# Designing a nanobody against a yeast Mss4-like protein

A tryptophan on a helix marks the site where this nanobody meets its target, an Mss4-like protein from Saccharomycetales. The structures and effects described here come from computer prediction, and none rests on a binding experiment.

Target sequence: MSYLTYEEAKDFENAILRCPFEKCNARLIKLLPALLETKTVITGAPEMTRESTQFFKVNDVWDFDNIGVLRPAELKTELSVVGPLAKVERLLICSDCDRGPLGFAGFKDDSETDVKKLSYFLSCESVLYDKQ

Starting nanobody: QVQLQESGGGLVQTGGSLRLSCKASGRTESIGEMAWSRQAPGKQREFVASIYLSDGSTYYSGSVKGRFTVSRDNAKETVYLQMNDLKPEDSAVYYCAALAETPSADPDIYYIYWGRGTQVTVSS

Predicted starting complex, target first:
């Protein structure tokens, strides 16, 4: 069974994003048109599982089928501002295998501490694209 | 880890009411927020309502606001979805979900957990 490239997936409609790790491939989120439209270039992001330049913004954590959100002891970014975020606080991982990072999350406001206000970004390159 | 069990689904007529329950078990003290979502056959799962367990703050989708109410028990182990003025388009499998944090020696991690769902059918 072969996965799609990003270019194939964006034309397939409603592809599934999956954990990239062998013997896992847990379903992360459905690639709905609304999610596809959020794709943006982000520089200075934390190191991801694969070299990453483009990210989907996930507006509602409840859109994830499976996700883990970790607060690392040390967060390795060269910049305090990453895309729209004033600070990066969390990394995204697969909830089934605990591997990653698959993305990151943080706050638009440097003074914000309420986890309900986190913005989530999923690496377009660090996931697999599946028909179902 | 956290386990979620929904109950209270069933068949009800248009205009009727139904109350769903979701009992959390396991490491329930780590749960910060619980939510209800629903999925009708052939459609995407959609957010319905959520409640922040610490302060009781609630959030609703536009399609249910004013008709549905999410609440929690005093022990913060069960959340409810009171559904009033039900319509055929409310027919779906309703899923309970939770965001629960597990402290560790180094990083703090929280996960999303989903229940198995309970069927609600609204007849005309």
């Amino acid at each position: 069974m072969s996965y799609l490239t990003y270019e194939e997936a964006k034309d397939f409609e409603n592809a599934i994003l999956r954990c990239p790790f062998e013997k896992c491939n847990a379903r992360l989120i459905k690639l709905l048109p609304a999610l596809l439209e959020t794709k943006t270039v982000i520089t200075g992001a934390p190191e991801m599982t694969r070299e990453s330049t483009q990210f989907f913004k996930v507006n509602d954590v409840w859109d994830f089928d499976n996700i883990g959100v970790l607060r690392p002891a040390e967060l390795k970014t060269e910049l305090s501002v990453v895309g729209p975020l004033a600070k990066v606080e969390r990394l995204l991982i697969c909830s089934d295998c605990d591997r990653g990072p698959l993305g990151f999350a943080g706050f638009k406001d440097d003074s914000e501490t309420d986890v309900k206000k986190l913005s989530y970004f999923l690496s377009c390159e660090s996931v697999l694209y599946d028909k179902q | 880890q956290v386990q979620l069990q929904e109950s209270g689904g069933g068949l009800v007529q248009t205009g009727g009411s139904l109350r769903l329950s979701c009992k959390a078990s396991g490491r329930t003290e780590s749960i910060g927020e619980m939510a209800w979502s629903r999925q009708a056959p052939g459609k995407q799962r959609e957010f319905v309502a959520s409640i922040y367990l610490s302060d009781g703050s609630t959030y609703y989708s536009g399609s249910v606001k004013g008709r549905f109410t999410v609440s929690r028990d005093n022990a913060k182990e069960t959340v409810y979805l009171q559904m009033n003025d039900l319509k055929p388009e409310d027919s779906a499998v309703y899923y309970c979900a939770a965001l629960a944090e597990t402290p560790s020696a180094d990083p703090d991690i929280y996960y999303i957990y989903w229940g198995r769902g309970t069927q609600v059918t609204v007849s005309s």

Residues are numbered sequentially along each chain, without an antibody numbering scheme. At the start, the nanobody's framework and CDR loops surround that tryptophan, W62, while CDR3 runs alongside the target strand from I67 to L70. Each round makes one replacement in the nanobody and compares it with the current lead, initially the starting design.

## Round 1

What does L99D do in CDR3? It is predicted to destabilize the complex greatly, so it is dropped. Leucine touches target V61 and W62, whereas aspartate reaches only W62, and nanobody I112 loses its backbone hydrogen bond with target I67. Placing a charge against these nonpolar side chains is probably costly.

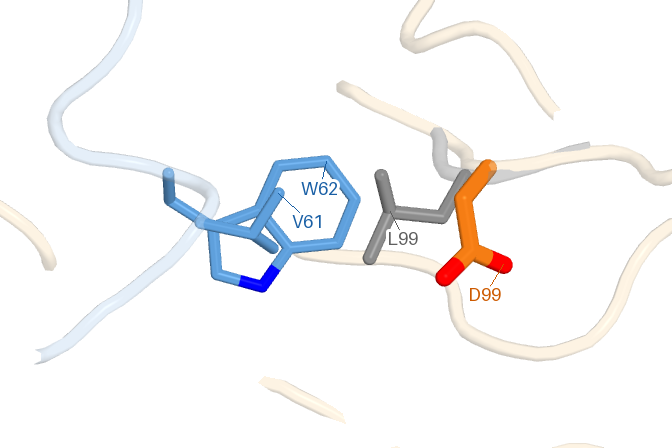
L99D beside target V61 and W62, with the old side chain gray, the new one orange and target residues blue. In every panel, a dashed line is a polar contact in that particular model; the text counts only contacts that most of the models share.

## Round 2

How does Y110L fare in CDR3? The predicted effect is neutral, and the lead stands. Leucine gives up tyrosine's packing against target V69 and R90 but keeps the backbone hydrogen bond with V69, suggesting that the main chain matters more than the ring.

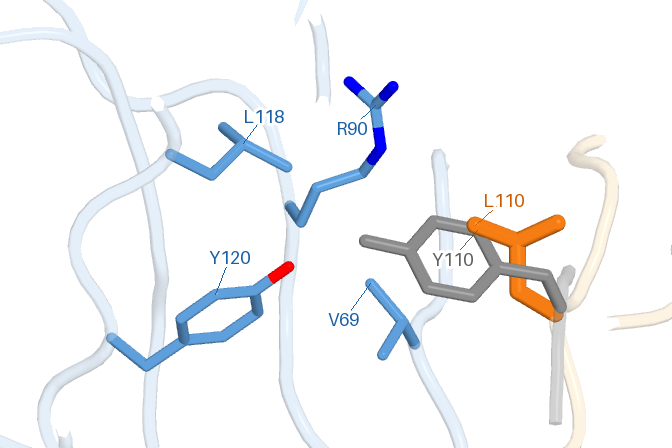
Y110L with target V69, R90, L118 and Y120.

## Round 3

What follows from I109F, also in CDR3? It is expected to hurt and is set aside. Isoleucine lies against both L70 and I93 of the target, while phenylalanine retains only L70. The rigid ring may fit this hydrophobic patch poorly.

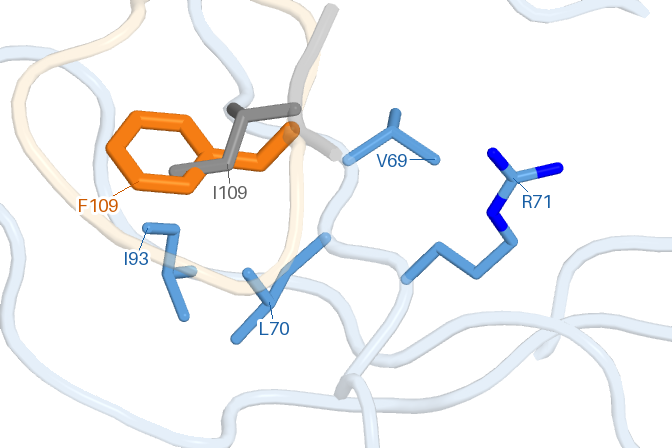
I109F with target V69, L70, R71 and I93.

## Round 4

And I109V at the same position? This replacement is expected to help and becomes the current lead. Valine keeps both target L70 and I93, and neighboring nanobody D108 gains a salt bridge with target R71. The smaller side chain may let the loop settle more favorably.

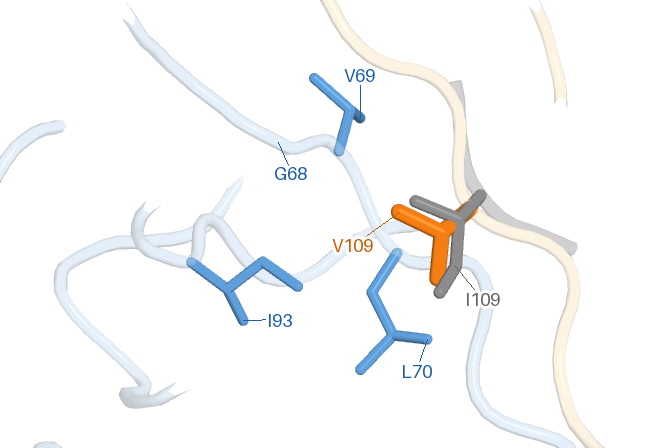
I109V with target G68, V69, L70 and I93.

## Round 5

What happens with L99I? The predicted effect is negative, so leucine stays. Like aspartate, isoleucine touches target W62 but misses V61, and the backbone bond from nanobody I112 to target I67 disappears. Hydrophobicity alone seems insufficient here: leucine's shape, which branches farther from the backbone, probably matters too.

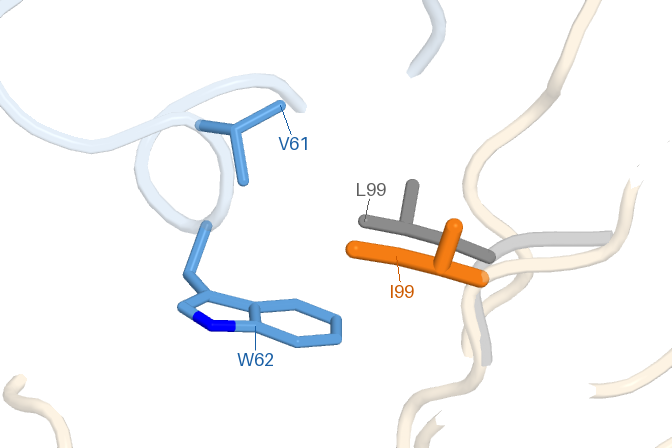
L99I with target V61 and W62.

## Round 6

Does Y110M change the picture? It is expected to make little difference and is not kept. In the current lead, tyrosine hydrogen-bonds to target Y120. Methionine loses that bond but preserves both the packing and the backbone bond with target V69, so the hydroxyl looks dispensable.

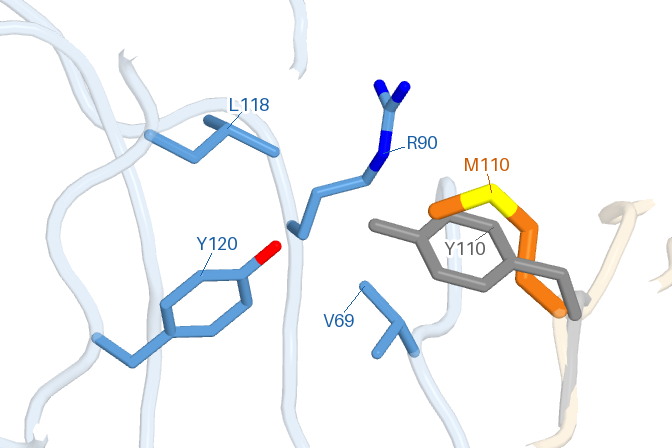
Y110M with target V69, R90, L118 and Y120.

## Round 7

What is the effect of S50I in CDR2? It is expected to hurt badly and is discarded. Serine hydrogen-bonds to target K116; isoleucine cannot, and meets target W62 instead, while nanobody L99 loses target V61. The missing polar partner and crowding around the tryptophan could both contribute.

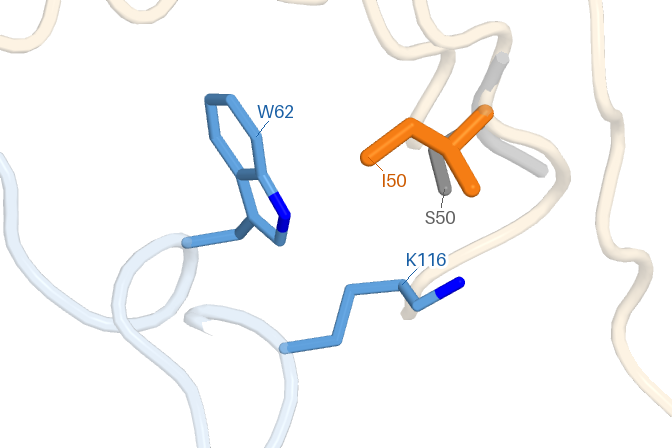
S50I with target W62 and K116.

## Round 8

How does Y52N turn out in CDR2? It is predicted to destabilize the complex, leaving the lead in place. Tyrosine rests against target K116, which asparagine hardly reaches, and the salt bridge between nanobody D108 and target R71 also goes. A broad ring likely suits lysine's long hydrocarbon stem better than a short amide does.

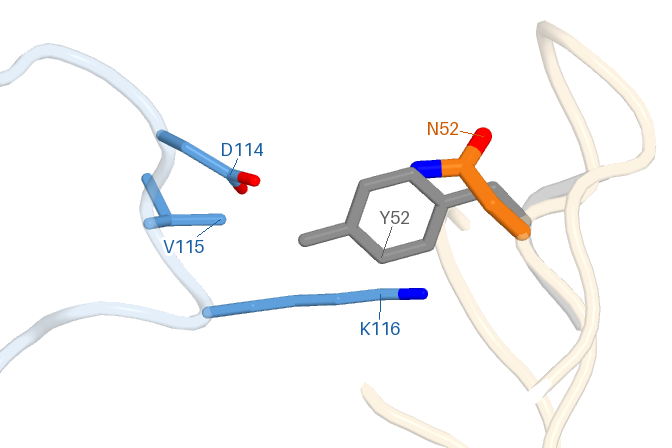
Y52N with target D114, V115 and K116.

## Round 9

What about Y52F? Predicted stability is about the same, and tyrosine is retained. Phenylalanine maintains the contact with target K116 and also touches V115. Together with round 8, this suggests that the ring does the useful work, with little need for its hydroxyl.

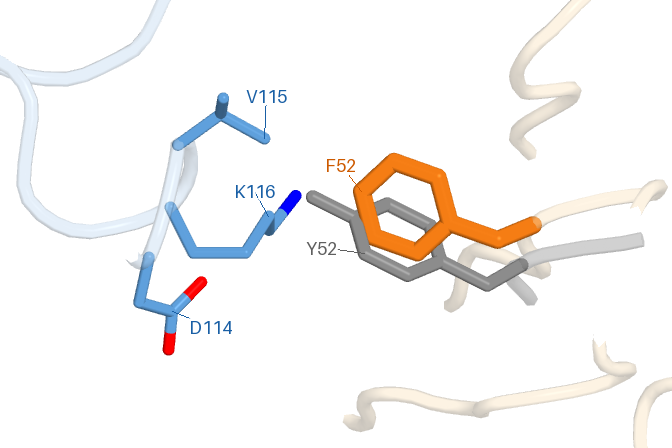
Y52F with target D114, V115 and K116.

## Round 10

Where does Y110W leave the design? The predicted effect is negligible, so the lead is unchanged. Tryptophan keeps its hold on target V69, loses the hydrogen bond to Y120, and spreads onto R90, V115 and L118. Extra contact apparently earns little here, and every variant tried shares the backbone bond with V69.

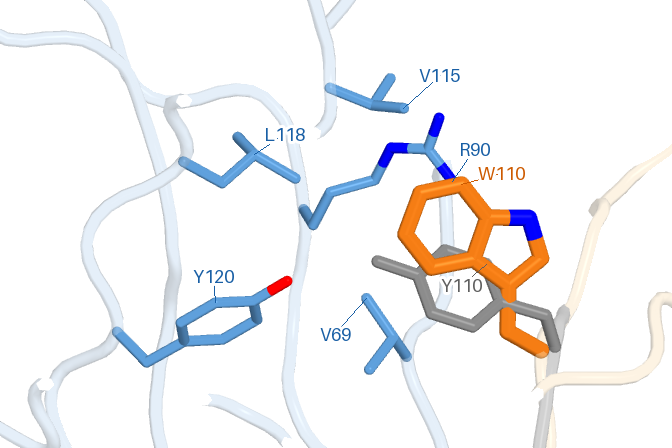
Y110W with target V69, R90, V115, L118 and Y120.

## Round 11

What does D106L bring to CDR3? It is predicted to stabilize the complex and is carried forward. Aspartate has no lasting target contact, whereas leucine lies against target D98. Nanobody D108 also gains packing with target R71, though P107 loses target P72. Added surface contact may help, as may removing a negative charge near D98.

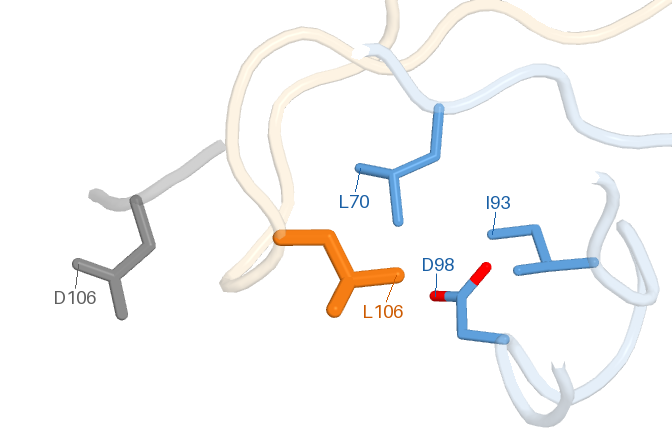
D106L with target L70, I93 and D98, the old binder overlaid on the new pose.

## Round 12

How does the complex respond to Y111K in CDR3? It is expected neither to help nor to hurt, and is not adopted. Tyrosine touches target G68 and S95 and hydrogen-bonds to D98. Lysine loses G68 but forms a salt bridge with D98 and a hydrogen bond to the S95 backbone. Nearby contacts shift too, and the gains and losses seem to cancel.

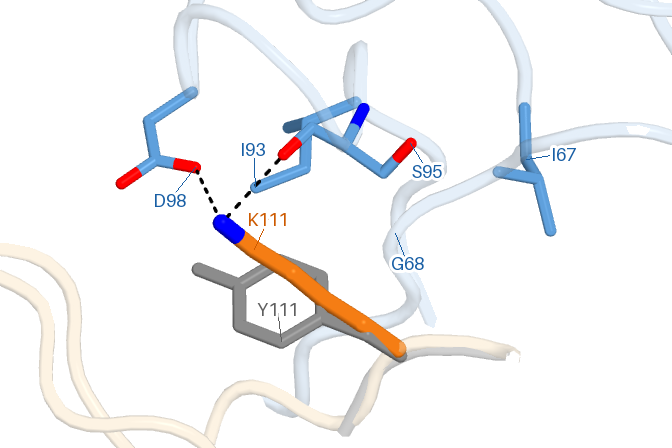
Y111K with target I67, G68, I93, S95 and D98.

## Round 13

What comes of P107W in CDR3? Its predicted effect is negative, and proline remains. Tryptophan extends proline's contact with target L70 to P72 and A73, but nanobody L106 and D108 lose their packing against target D98 and R71, respectively. The bulky ring, or the loss of proline's rigidity, may disturb the loop.

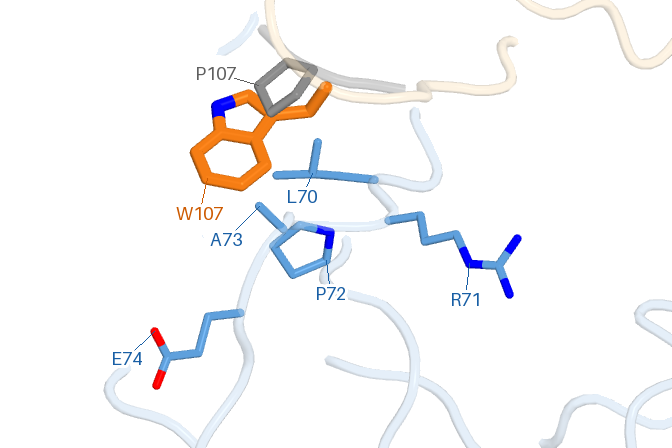
P107W with target L70, R71, P72, A73 and E74.

## Round 14

What does A98M do at the base of CDR3? The predicted effect is positive, making this the current lead. Both alanine and methionine only graze target W62, so direct contact does not explain the result. Elsewhere, nanobody V109, Y111 and I112 gain packing with target G68, D98 and F64, respectively, while P107 and Y110 lose some. Methionine may act indirectly by shaping the loop.

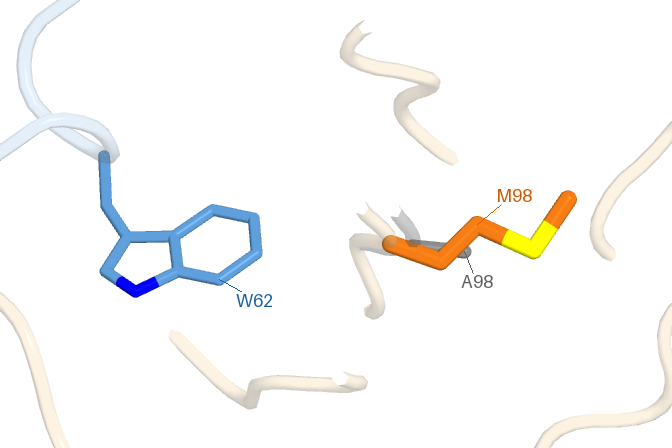
A98M with target W62.

## Round 15

How does I112L compare in CDR3? No real change is predicted, so isoleucine stays. Leucine loses target N66 but still touches W62, F64 and I67 and keeps the backbone bond with I67. Either branched hydrophobic side chain appears to fit.

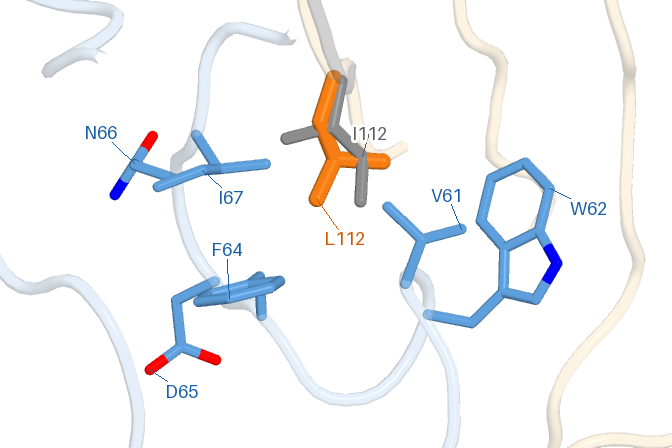
I112L with target V61, W62, F64, D65, N66 and I67.

## Round 16

What is the result of S104I in CDR3? It is expected to leave stability essentially unchanged and is not taken forward. Neither serine nor isoleucine makes a consistent target contact, which probably explains why exchanging polar for nonpolar matters so little.

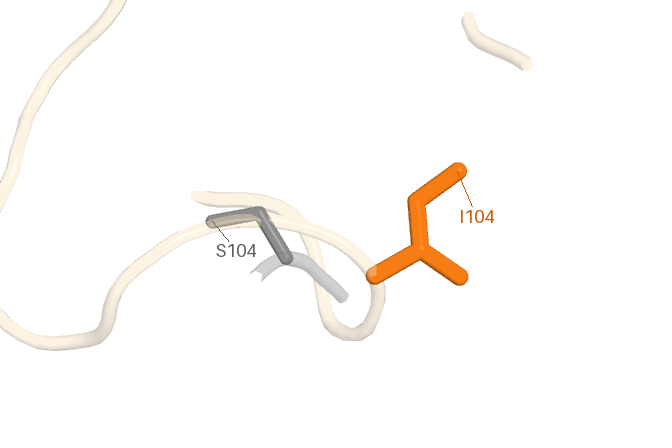
S104I, with no target residue close enough to be drawn.

## Round 17

What happens with L106G? It is expected to hurt, so leucine is kept. Glycine loses the contact with target D98, and nanobody V109 and Y111 lose their packing against target G68 and D98, respectively. Glycine is also uncharged, so leucine probably offers more than the absence of charge, perhaps by supporting a loop that glycine makes more flexible.

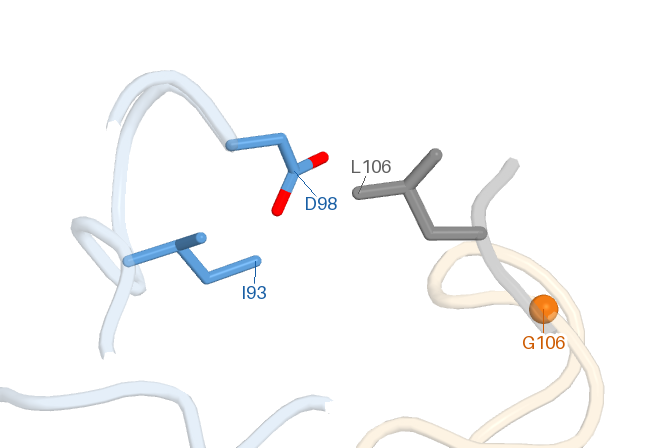
L106G with target I93 and D98.

## The resulting design

The best design combines A98M/D106L/I109V, all in CDR3. Its complex is predicted to be far more stable than the starting one, and the interface is modelled with confidence.

Final nanobody: QVQLQESGGGLVQTGGSLRLSCKASGRTESIGEMAWSRQAPGKQREFVASIYLSDGSTYYSGSVKGRFTVSRDNAKETVYLQMNDLKPEDSAVYYCAMLAETPSALPDVYYIYWGRGTQVTVSS

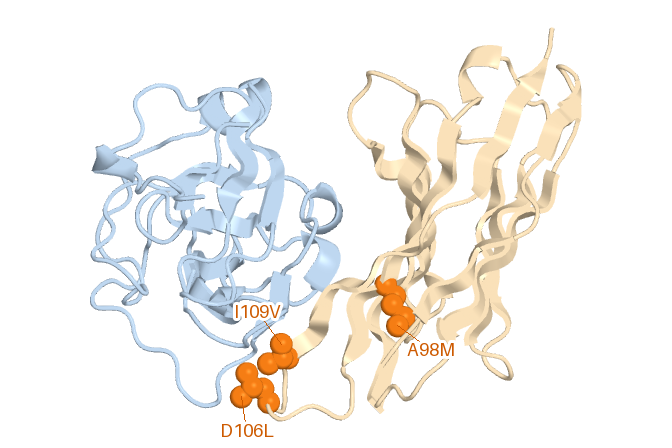
The whole final complex, with the target pale blue, the binder pale orange and side chains that differ from the start as orange spheres.

## What this target wants

The predictions favor a close, largely hydrophobic enclosure of target W62. Leucine is preferred at nanobody 99, where it also reaches target V61, and isoleucine or leucine serves at 112. Nanobody E33, A35, F47, A97 and W114 complete the enclosure, and R45 forms a salt bridge with target D65, although these positions are untested.

Along the target strand and the following loop, nanobody 108, 110 and 112 make backbone hydrogen bonds with target R71, V69 and I67. Position 110 tolerates varied hydrophobic side chains, while 109 favors compact valine against target L70 and I93. Near target D98, the models favor leucine at nanobody 106 and accept tyrosine or lysine at 111. Methionine at nanobody 98 is favored, probably for its effect on the loop. Beside target K116, they prefer small, polar serine at nanobody 50 and an aromatic ring at 52.

The predictions argue most strongly against aspartate at nanobody 99 and isoleucine at 50. They also disfavor isoleucine at 99, asparagine at 52, glycine at 106, and large rings at 107 or 109, even where a ring reaches more of the target.